# Side-chain substitutions in a minibinder against a Vitis ADP-ribosyl cyclase

The site considered here, on the Vitis ADP-ribosyl cyclase/cyclic ADP-ribose hydrolase, mixes aliphatic and aromatic side chains with charged residues and accessible backbone groups. A binder must cover the nonpolar surface while compensating the polar groups for any water it displaces.

Target sequence, possibly a single domain of the protein: MASTSICRASSTSSNPRSYDVFLSFRGGDTRKNFTDHLYTTLATHGIHTFRDDEELEKGGDIAADLSRAIEESRIFIIIFSKNYAYSRWCLNELLKIIECMTRKESMVVPIFYHVPPRDVRNQSGSFDDAFTFHEKDADQKKKEMVEKWRIALTKAANISGWHVENQ

Starting design, a helical minibinder of 84 residues: MVEQARKYLNELLARLKGLSPKNYKKVEKIIEDALKDMEEVAKSMPPGPDSDILSILPTSLALLKISEAIEQDKKEKAEKAKKQ

This is the structural model for those sequences.
Amino acid sequence: MASTSICRASSTSSNPRSYDVFLSFRGGDTRKNFTDHLYTTLATHGIHTFRDDEELEKGGDIAADLSRAIEESRIFIIIFSKNYAYSRWCLNELLKIIECMTRKESMVVPIFYHVPPRDVRNQSGSFDDAFTFHEKDADQKKKEMVEKWRIALTKAANISGWHVENQ
Amino acid sequence: MVEQARKYLNELLARLKGLSPKNYKKVEKIIEDALKDMEEVAKSMPPGPDSDILSILPTSLALLKISEAIEQDKKEKAEKAKKQ
């Protein structure tokens, strides 16, 4: 087993803990109707997939595991949904994913699950509602974080992706 | 369905013009094969979440192969630089 450190280590040898795909999603919005099916489909086709289920309680040690999974993943599938941007966990995860994309040329696949891509790109619709929530009584430090979140959403939504609508 | 994958993969290919000619041609083939496979599947599937997943899966498989080609291209360039 290759024992390389995350991010600093060579990726020349296979690492059983490496992930092919990292799924970023808001569990309450998508888990039962889309994300579990996508996960199962990927996994049964031999694609080693990390499913970050933010519905579970997250502590400091879980956050380190999340950071490692992001650094060890080749493809990031981001499932944007109505309540995605209400979650600080999802937004902070997105920041890390976009940083990996810029630094390591990791590949990002956006899925717009029952949200128009423009709402993610411009933070309008339900995404505007979420940022109104985050900006309430924000001090300068929080305003800077909010701006980083907005930039990351726009970067992700400028990548052509899948707009899943229906029914 | 296939059109979303085609747009994604062609935009990716455009960003990979810096690959060596050999590796660029390999990526073109990976994309061509994936789109062909998706077109065959799309003929038999009704629209819906399942059909979207069936284009996301072949795209993901292609991206893994493309990632390997990019890593190989980087290794080949690094090996040439060491010989200098």

All structures and binding outcomes described here come from a structure prediction model, not from experiments. Each candidate is made from, and compared with, the baseline, meaning the best design up to that point. Substitutions are always in the binder, and target residues are identified as such.

1. S55Y replaces a helix 3 serine that hydrogen-bonds to target W162. Predicted binding is improved, and the candidate becomes the baseline. Y55 only grazes the tryptophan, while the hydrogen bond and the packing of binder I56 on that ring both disappear. The gain belongs to this single substitution, but the contacts do not explain it.

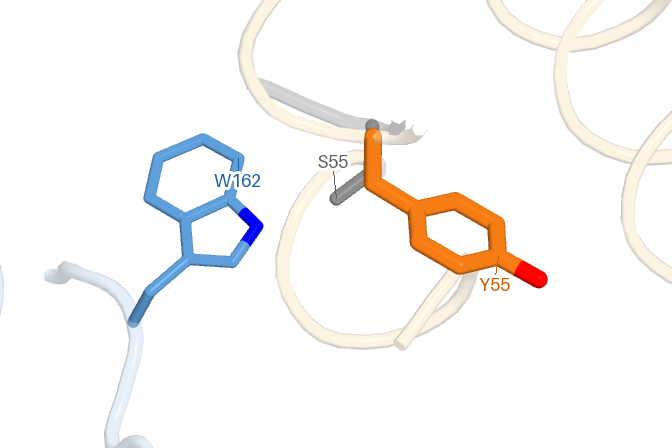
S55Y beside target W162, with the old side chain in gray, the new one in orange and the target in blue. The close-ups each come from a single predicted structure, whose polar contacts are dashed; the text counts only contacts that most of the models share.

2. Q4F and Y8L alter helix 1, where Q4 hydrogen-bonds to the backbone of target H163. Y8 bonds to the backbone of target V108 and lies against target V108, V109, I159 and W162. The candidate is expected to be a much weaker binder and is set aside. F4 and binder Y55 rest on target W162, and L8 on target V109 and S160. Neither new side chain can hydrogen-bond, and nonpolar contact probably fails to repay the lost bonds.

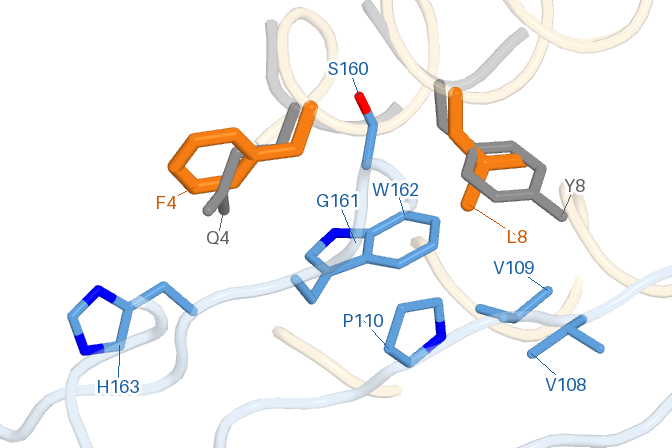
Y8L and Q4F with target V108, V109, S160, W162 and H163.

3. A5G, G18N, S60Q and A69V come together. A5 packs against target W162, S60 lightly touches target L42, I47, I75 and I77, and the other two have no lasting contact. Predicted binding is essentially unchanged, so the baseline stays. Q60 reaches target L42 and I77, while G5 largely releases the tryptophan. Binder I56 trades target L38 for W162, and binder L57 leaves target T41, so gains and losses may cancel.

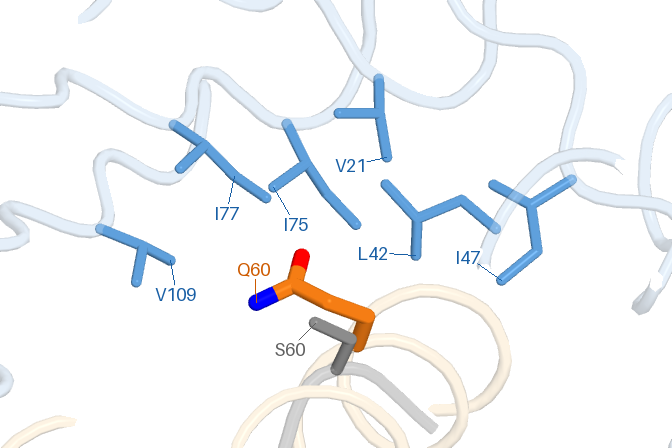
S60Q among target L42, I47, I75 and I77.

4. Q4L, A5L, E11N and E68R change residues that, respectively, bond to the target H163 backbone, rest on target W162, bond to target S160 and form a salt bridge with target R74. The modelled interaction gets far weaker, and nothing is retained. No reliable complex emerges, leaving the new contacts unknown. Setting arginine against arginine and removing a backbone hydrogen bond are both plausible costs.

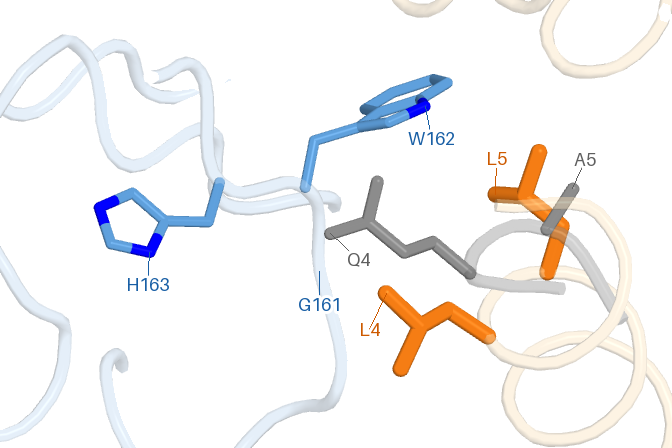
Q4L and A5L with target G161, W162 and H163.

5. L64A shortens a helix 3 leucine lying against target D20, I47 and I75, and A69V changes a residue without steady contact. This candidate underperforms badly in silico and is dropped. Its position on the target is uncertain. Since A69V also appears in the neutral candidate 3, loss of the leucine's bulk is the likelier cause.

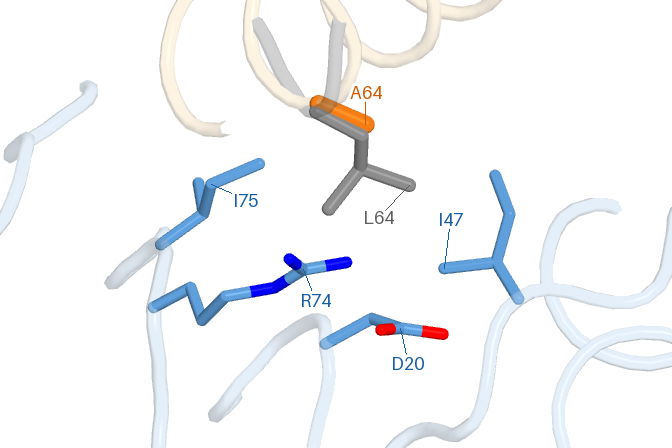
L64A, laid onto the earlier design's pose, with target D20, I47, R74 and I75.

6. Q4K and Y8L replace the side chains bonded to the backbone of target H163 and V108, including the ring that covers target V109 and its neighbours. Predicted binding is greatly reduced, and the baseline holds. The model finds no dependable binding arrangement. Y8L is shared with candidate 2, which casts suspicion on it, although position 4 changes both times.

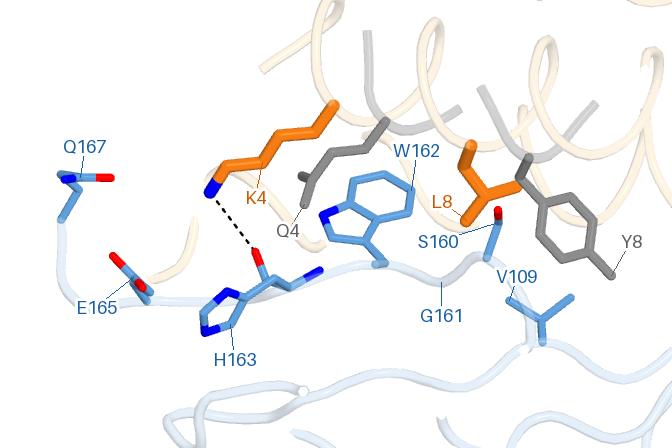
Y8L and Q4K with target V109, S160, W162 and H163.

7. Q4E, A5G, Y24R and E68D span all three helices. Q4 bonds to the target H163 backbone, A5 touches target W162, Y24 has no stable partner, and E68 pairs with target R74. The candidate is predicted to bind more tightly, and all four substitutions are carried forward. E4 keeps the backbone bond and packs against target W162 as G5 withdraws. D68 preserves the salt bridge, and target R74 gains hydrogen bonds from binder S67 and, through backbone, binder L64. Fuller engagement of that arginine may contribute, but no substitution is isolated.

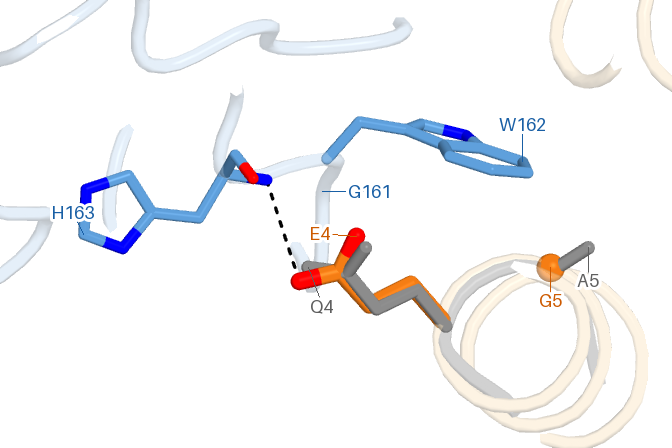
Q4E and A5G with target G161, W162 and H163.

8. E4Q and D68E restore the original residues facing target W162/H163 and R74. Alongside them, S60D changes a serine at the edge of target L42, I47, I75 and I77, and S67D one bonded to target R74. The modelled interaction gets much weaker, and the candidate is discarded. No trustworthy pose remains. Because the restored residues served in an earlier baseline, the new aspartates are the main suspects, particularly D60, which would bring a charge into nonpolar surroundings.

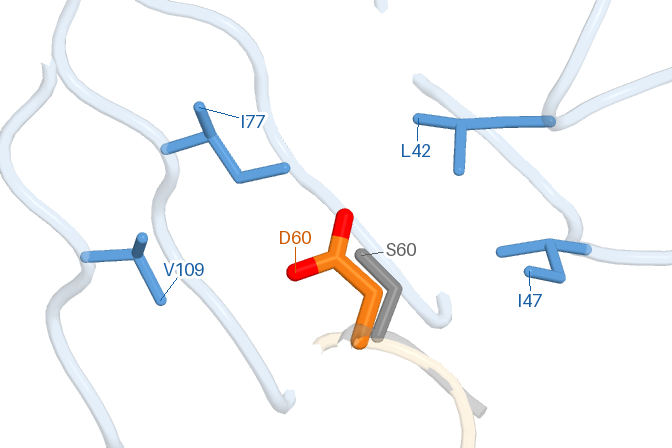
S60D, laid onto the earlier design's pose, with target L42, I47, I77 and V109.

9. M1F, L57E, L63A and K74R are combined. L57 lies against target T41 and H45, and L63 against target I75 and M107, while M1 and K74 only brush target W162 and E105, respectively. The candidate is expected to be a weaker binder and is not kept. E57 keeps its neighbours and adds target L42, F1 stays marginal, and binder R74 forms a salt bridge with target E105. However, A63 loses target M107, binder L61 leaves target I47, and binder E4 loses its backbone bond. These losses apparently outweigh the new ion pair.

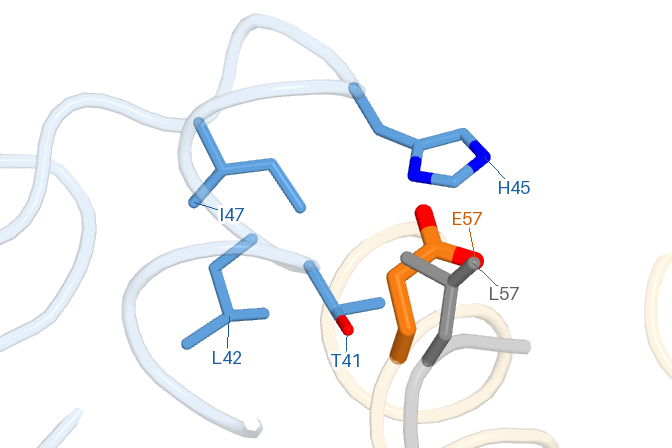
L57E with target T41, L42, H45 and I47.

10. E4L and Y8K replace the residues bonded to the backbone of target H163 and V108. I53V trims a side chain set among target F34, H37, L38 and T41, and S67E changes a hydrogen-bond partner of target R74. The candidate is predicted to bind far more weakly, leaving the baseline in place. V53 keeps its contacts, E67 forms a salt bridge with the arginine, and L4 touches target W162 without a backbone bond. K8 bonds to the backbone of target V108 and S160 but packs only against the latter. Hydrogen bonding from a flexible, charged chain may not replace a ring, though the other substitutions could share the blame.

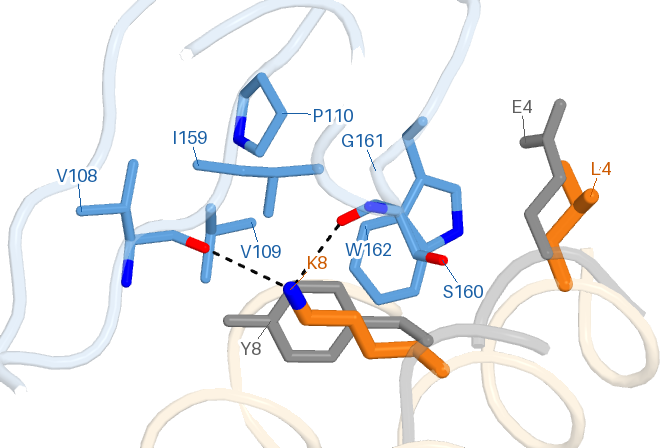
Y8K and E4L with target V108, V109, I159, S160 and W162.

11. T59H and L61E alter helix 3 residues that rest on target W162 and I47, respectively. The pair outperforms the baseline in silico, and both substitutions are adopted. H59 spans target V109 and W162, binder I56 returns to the tryptophan, and E61 only skims target H45 and I47. The flat imidazole plausibly covers these strand residues better than threonine, although its effect cannot be separated from that of L61E.

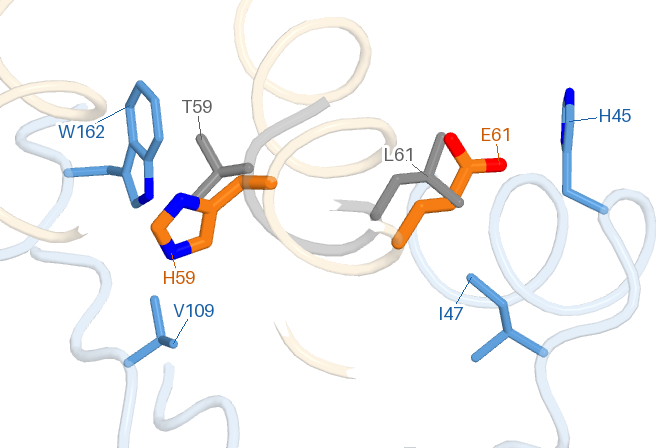
T59H and L61E with target H45, I47, V109 and W162.

12. P49E changes a proline early in helix 3 that is in faint contact with target F34, V164 and E165, while A81K changes a residue with no steady partner. Predicted binding is about the same, and neither is kept. E49 hydrogen-bonds to target Y113 and H114 and packs against target Y113 and V164, and K81 remains free. The added bonds may merely repay the cost of taking a carboxylate out of water.

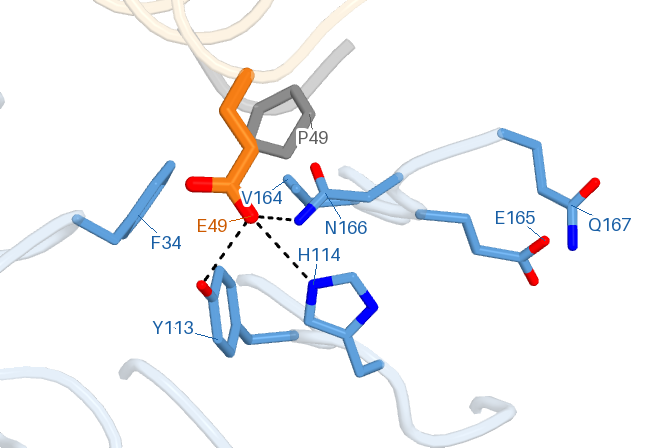
P49E with target F34, Y113, H114, V164 and E165.

13. E4D shortens the acid now resting on target W162. L64E replaces a leucine that lies against target D20, I47, R74 and I75 and has a backbone hydrogen bond with the arginine. The modelled interaction holds roughly level, so the baseline is retained. D4 bonds to both the backbone and side chain of target H163. E64 keeps the backbone bond and packing with target D20 and I47, but puts like charges close together. A gain at position 4 may offset a loss at 64, or both may be minor.

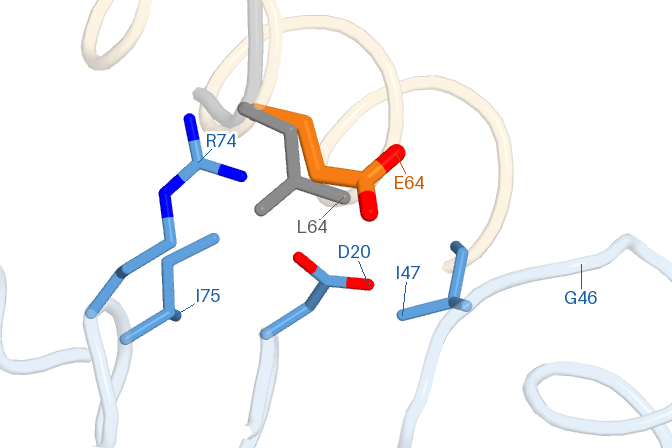
L64E with target D20, I47, R74 and I75.

14. M1V, I56K and H59F change residues that all touch target W162, with I56 also meeting target L38 and I111, and H59 target V109. L64H changes the leucine beside target D20, I47, R74 and I75. Predicted binding is sharply reduced, and the set is rejected. The binder cannot be placed with confidence. Burying lysine in the nonpolar seat of I56 is a likely penalty, but it is not tested alone.

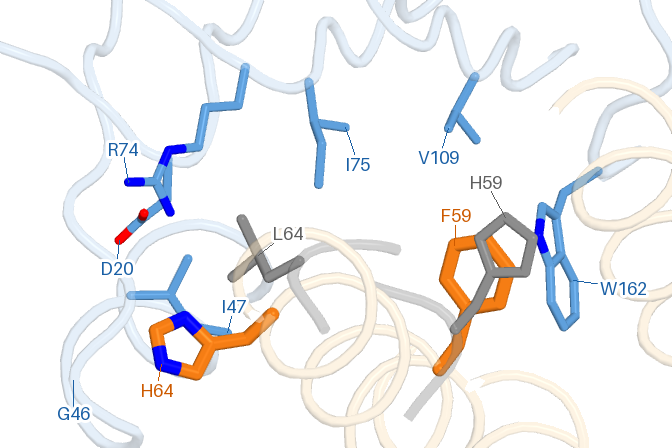
L64H and H59F with target D20, I47, R74, I75, V109 and W162.

15. L12A and I66Y change residues packed against target M107. I53T alters the isoleucine among target F34, H37, L38 and T41, and E61M a glutamate loosely adjoining target H45 and I47. The candidate underperforms in silico and goes no further. A12 loses the target methionine, whereas Y66 keeps it, and M61 remains peripheral. T53 hydrogen-bonds to target H37 but gives up target T41. Reduced nonpolar coverage at positions 12 and 53 is a reasonable explanation.

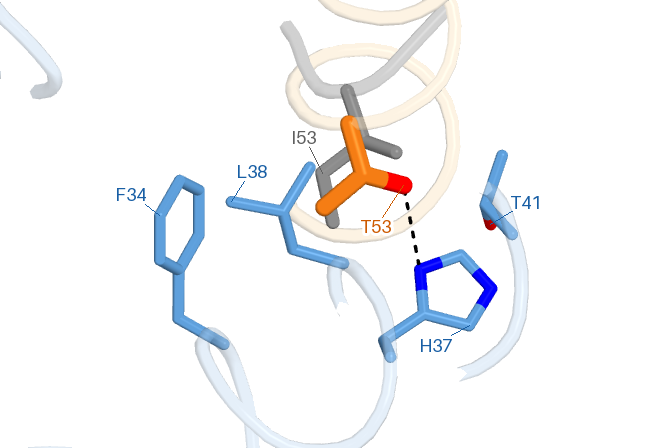
I53T with target F34, H37, L38 and T41.

16. E4R, E11D, L16A and L57V are introduced together. E4 rests on target W162, E11 bonds to target S160, loop residue L16 has no lasting contact, and L57 covers target T41 and H45. The candidate is predicted to bind more weakly, and the baseline stands. R4 still touches the tryptophan, although binder M38 leaves it, and A16 stays uninvolved. D11 loses its hydrogen bond and V57 loses target T41, suggesting that the shorter side chains lack the necessary reach.

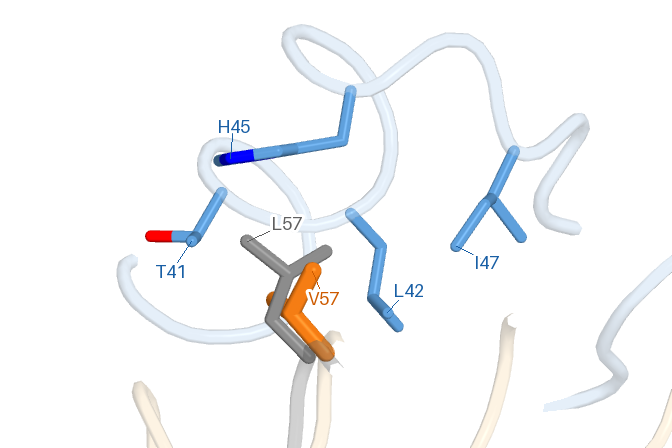
L57V with target T41, L42, H45 and I47.

17. Y8H alone replaces the tyrosine that bonds to the target V108 backbone and lies against target V108, V109 and I159. Predicted binding is effectively unchanged, and Y8 stays. H8 preserves the bond but packs against target S160 instead. Binder E4 gains contact with target H163, binder E11 bonds to the target S160 backbone, and binder M38 leaves target W162. Taken with the leucine and lysine variants, this suggests that a ring able to donate a hydrogen bond matters more than tyrosine's exact packing.

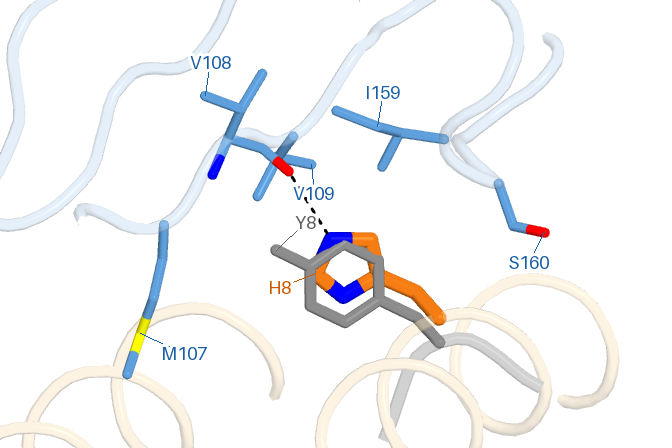
Y8H with target V108, V109, I159 and S160.

The best design overall is candidate 11, which carries Q4E, A5G, Y24R, S55Y, T59H, L61E and E68D. It is expected to be a much stronger binder than the starting design, and its interface is modelled with confidence.

Final sequence: MVEEGRKYLNELLARLKGLSPKNRKKVEKIIEDALKDMEEVAKSMPPGPDSDILYILPHSEALLKISDAIEQDKKEKAEKAKKQ

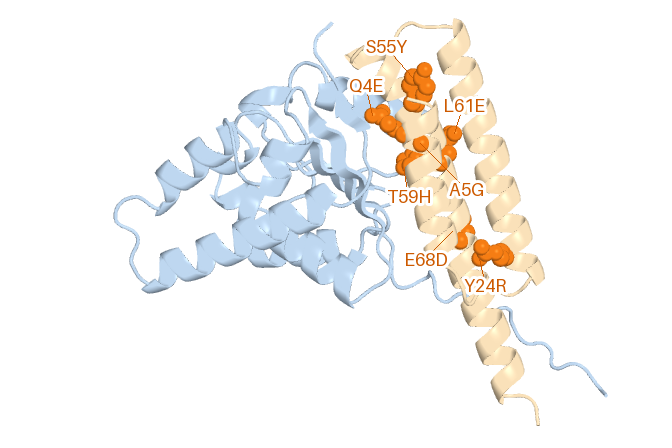
The whole final complex, with the target in pale blue, the binder in pale orange and side chains that differ from the start as orange spheres.

The predictions favor a binder that lays a nonpolar stripe of helix 3 across the target's helices and strands. Binder I53, I56 and L57 cover target F34, H37, L38, T41, H45 and I111, while binder L63, L64 and I66, joined by L12 from helix 1, cover target I47, I75 and M107. Target W162 is surrounded by binder M1, E4, M38 and I56 and by the rings of Y55 and H59. Of the adopted substitutions, only S55Y shows a predicted benefit in isolation.

Around this core, the predictions favor well-placed polar groups. Binder position 8 suits tyrosine or histidine bonded to the target V108 backbone. Position 4 accommodates glutamate, aspartate or glutamine near target H163, although the final design lacks that hydrogen bond. Binder E11 reaches target S160, binder D50 bonds to target H37, and binder S67 and D68 engage target R74.

The warnings are less certain, because they come from combined substitutions. The predictions disfavor candidates that truncate binder positions 12, 63 or 64 to alanine, shorten 11, 53 or 57, put charge at 56 or 60, remove the ring at 8, or place a nonpolar or basic residue at 4. Extra polar contacts at the rim, as at positions 49 and 74, come with no net predicted gain, so preserving the nonpolar core and the backbone bond from position 8 appears to take priority.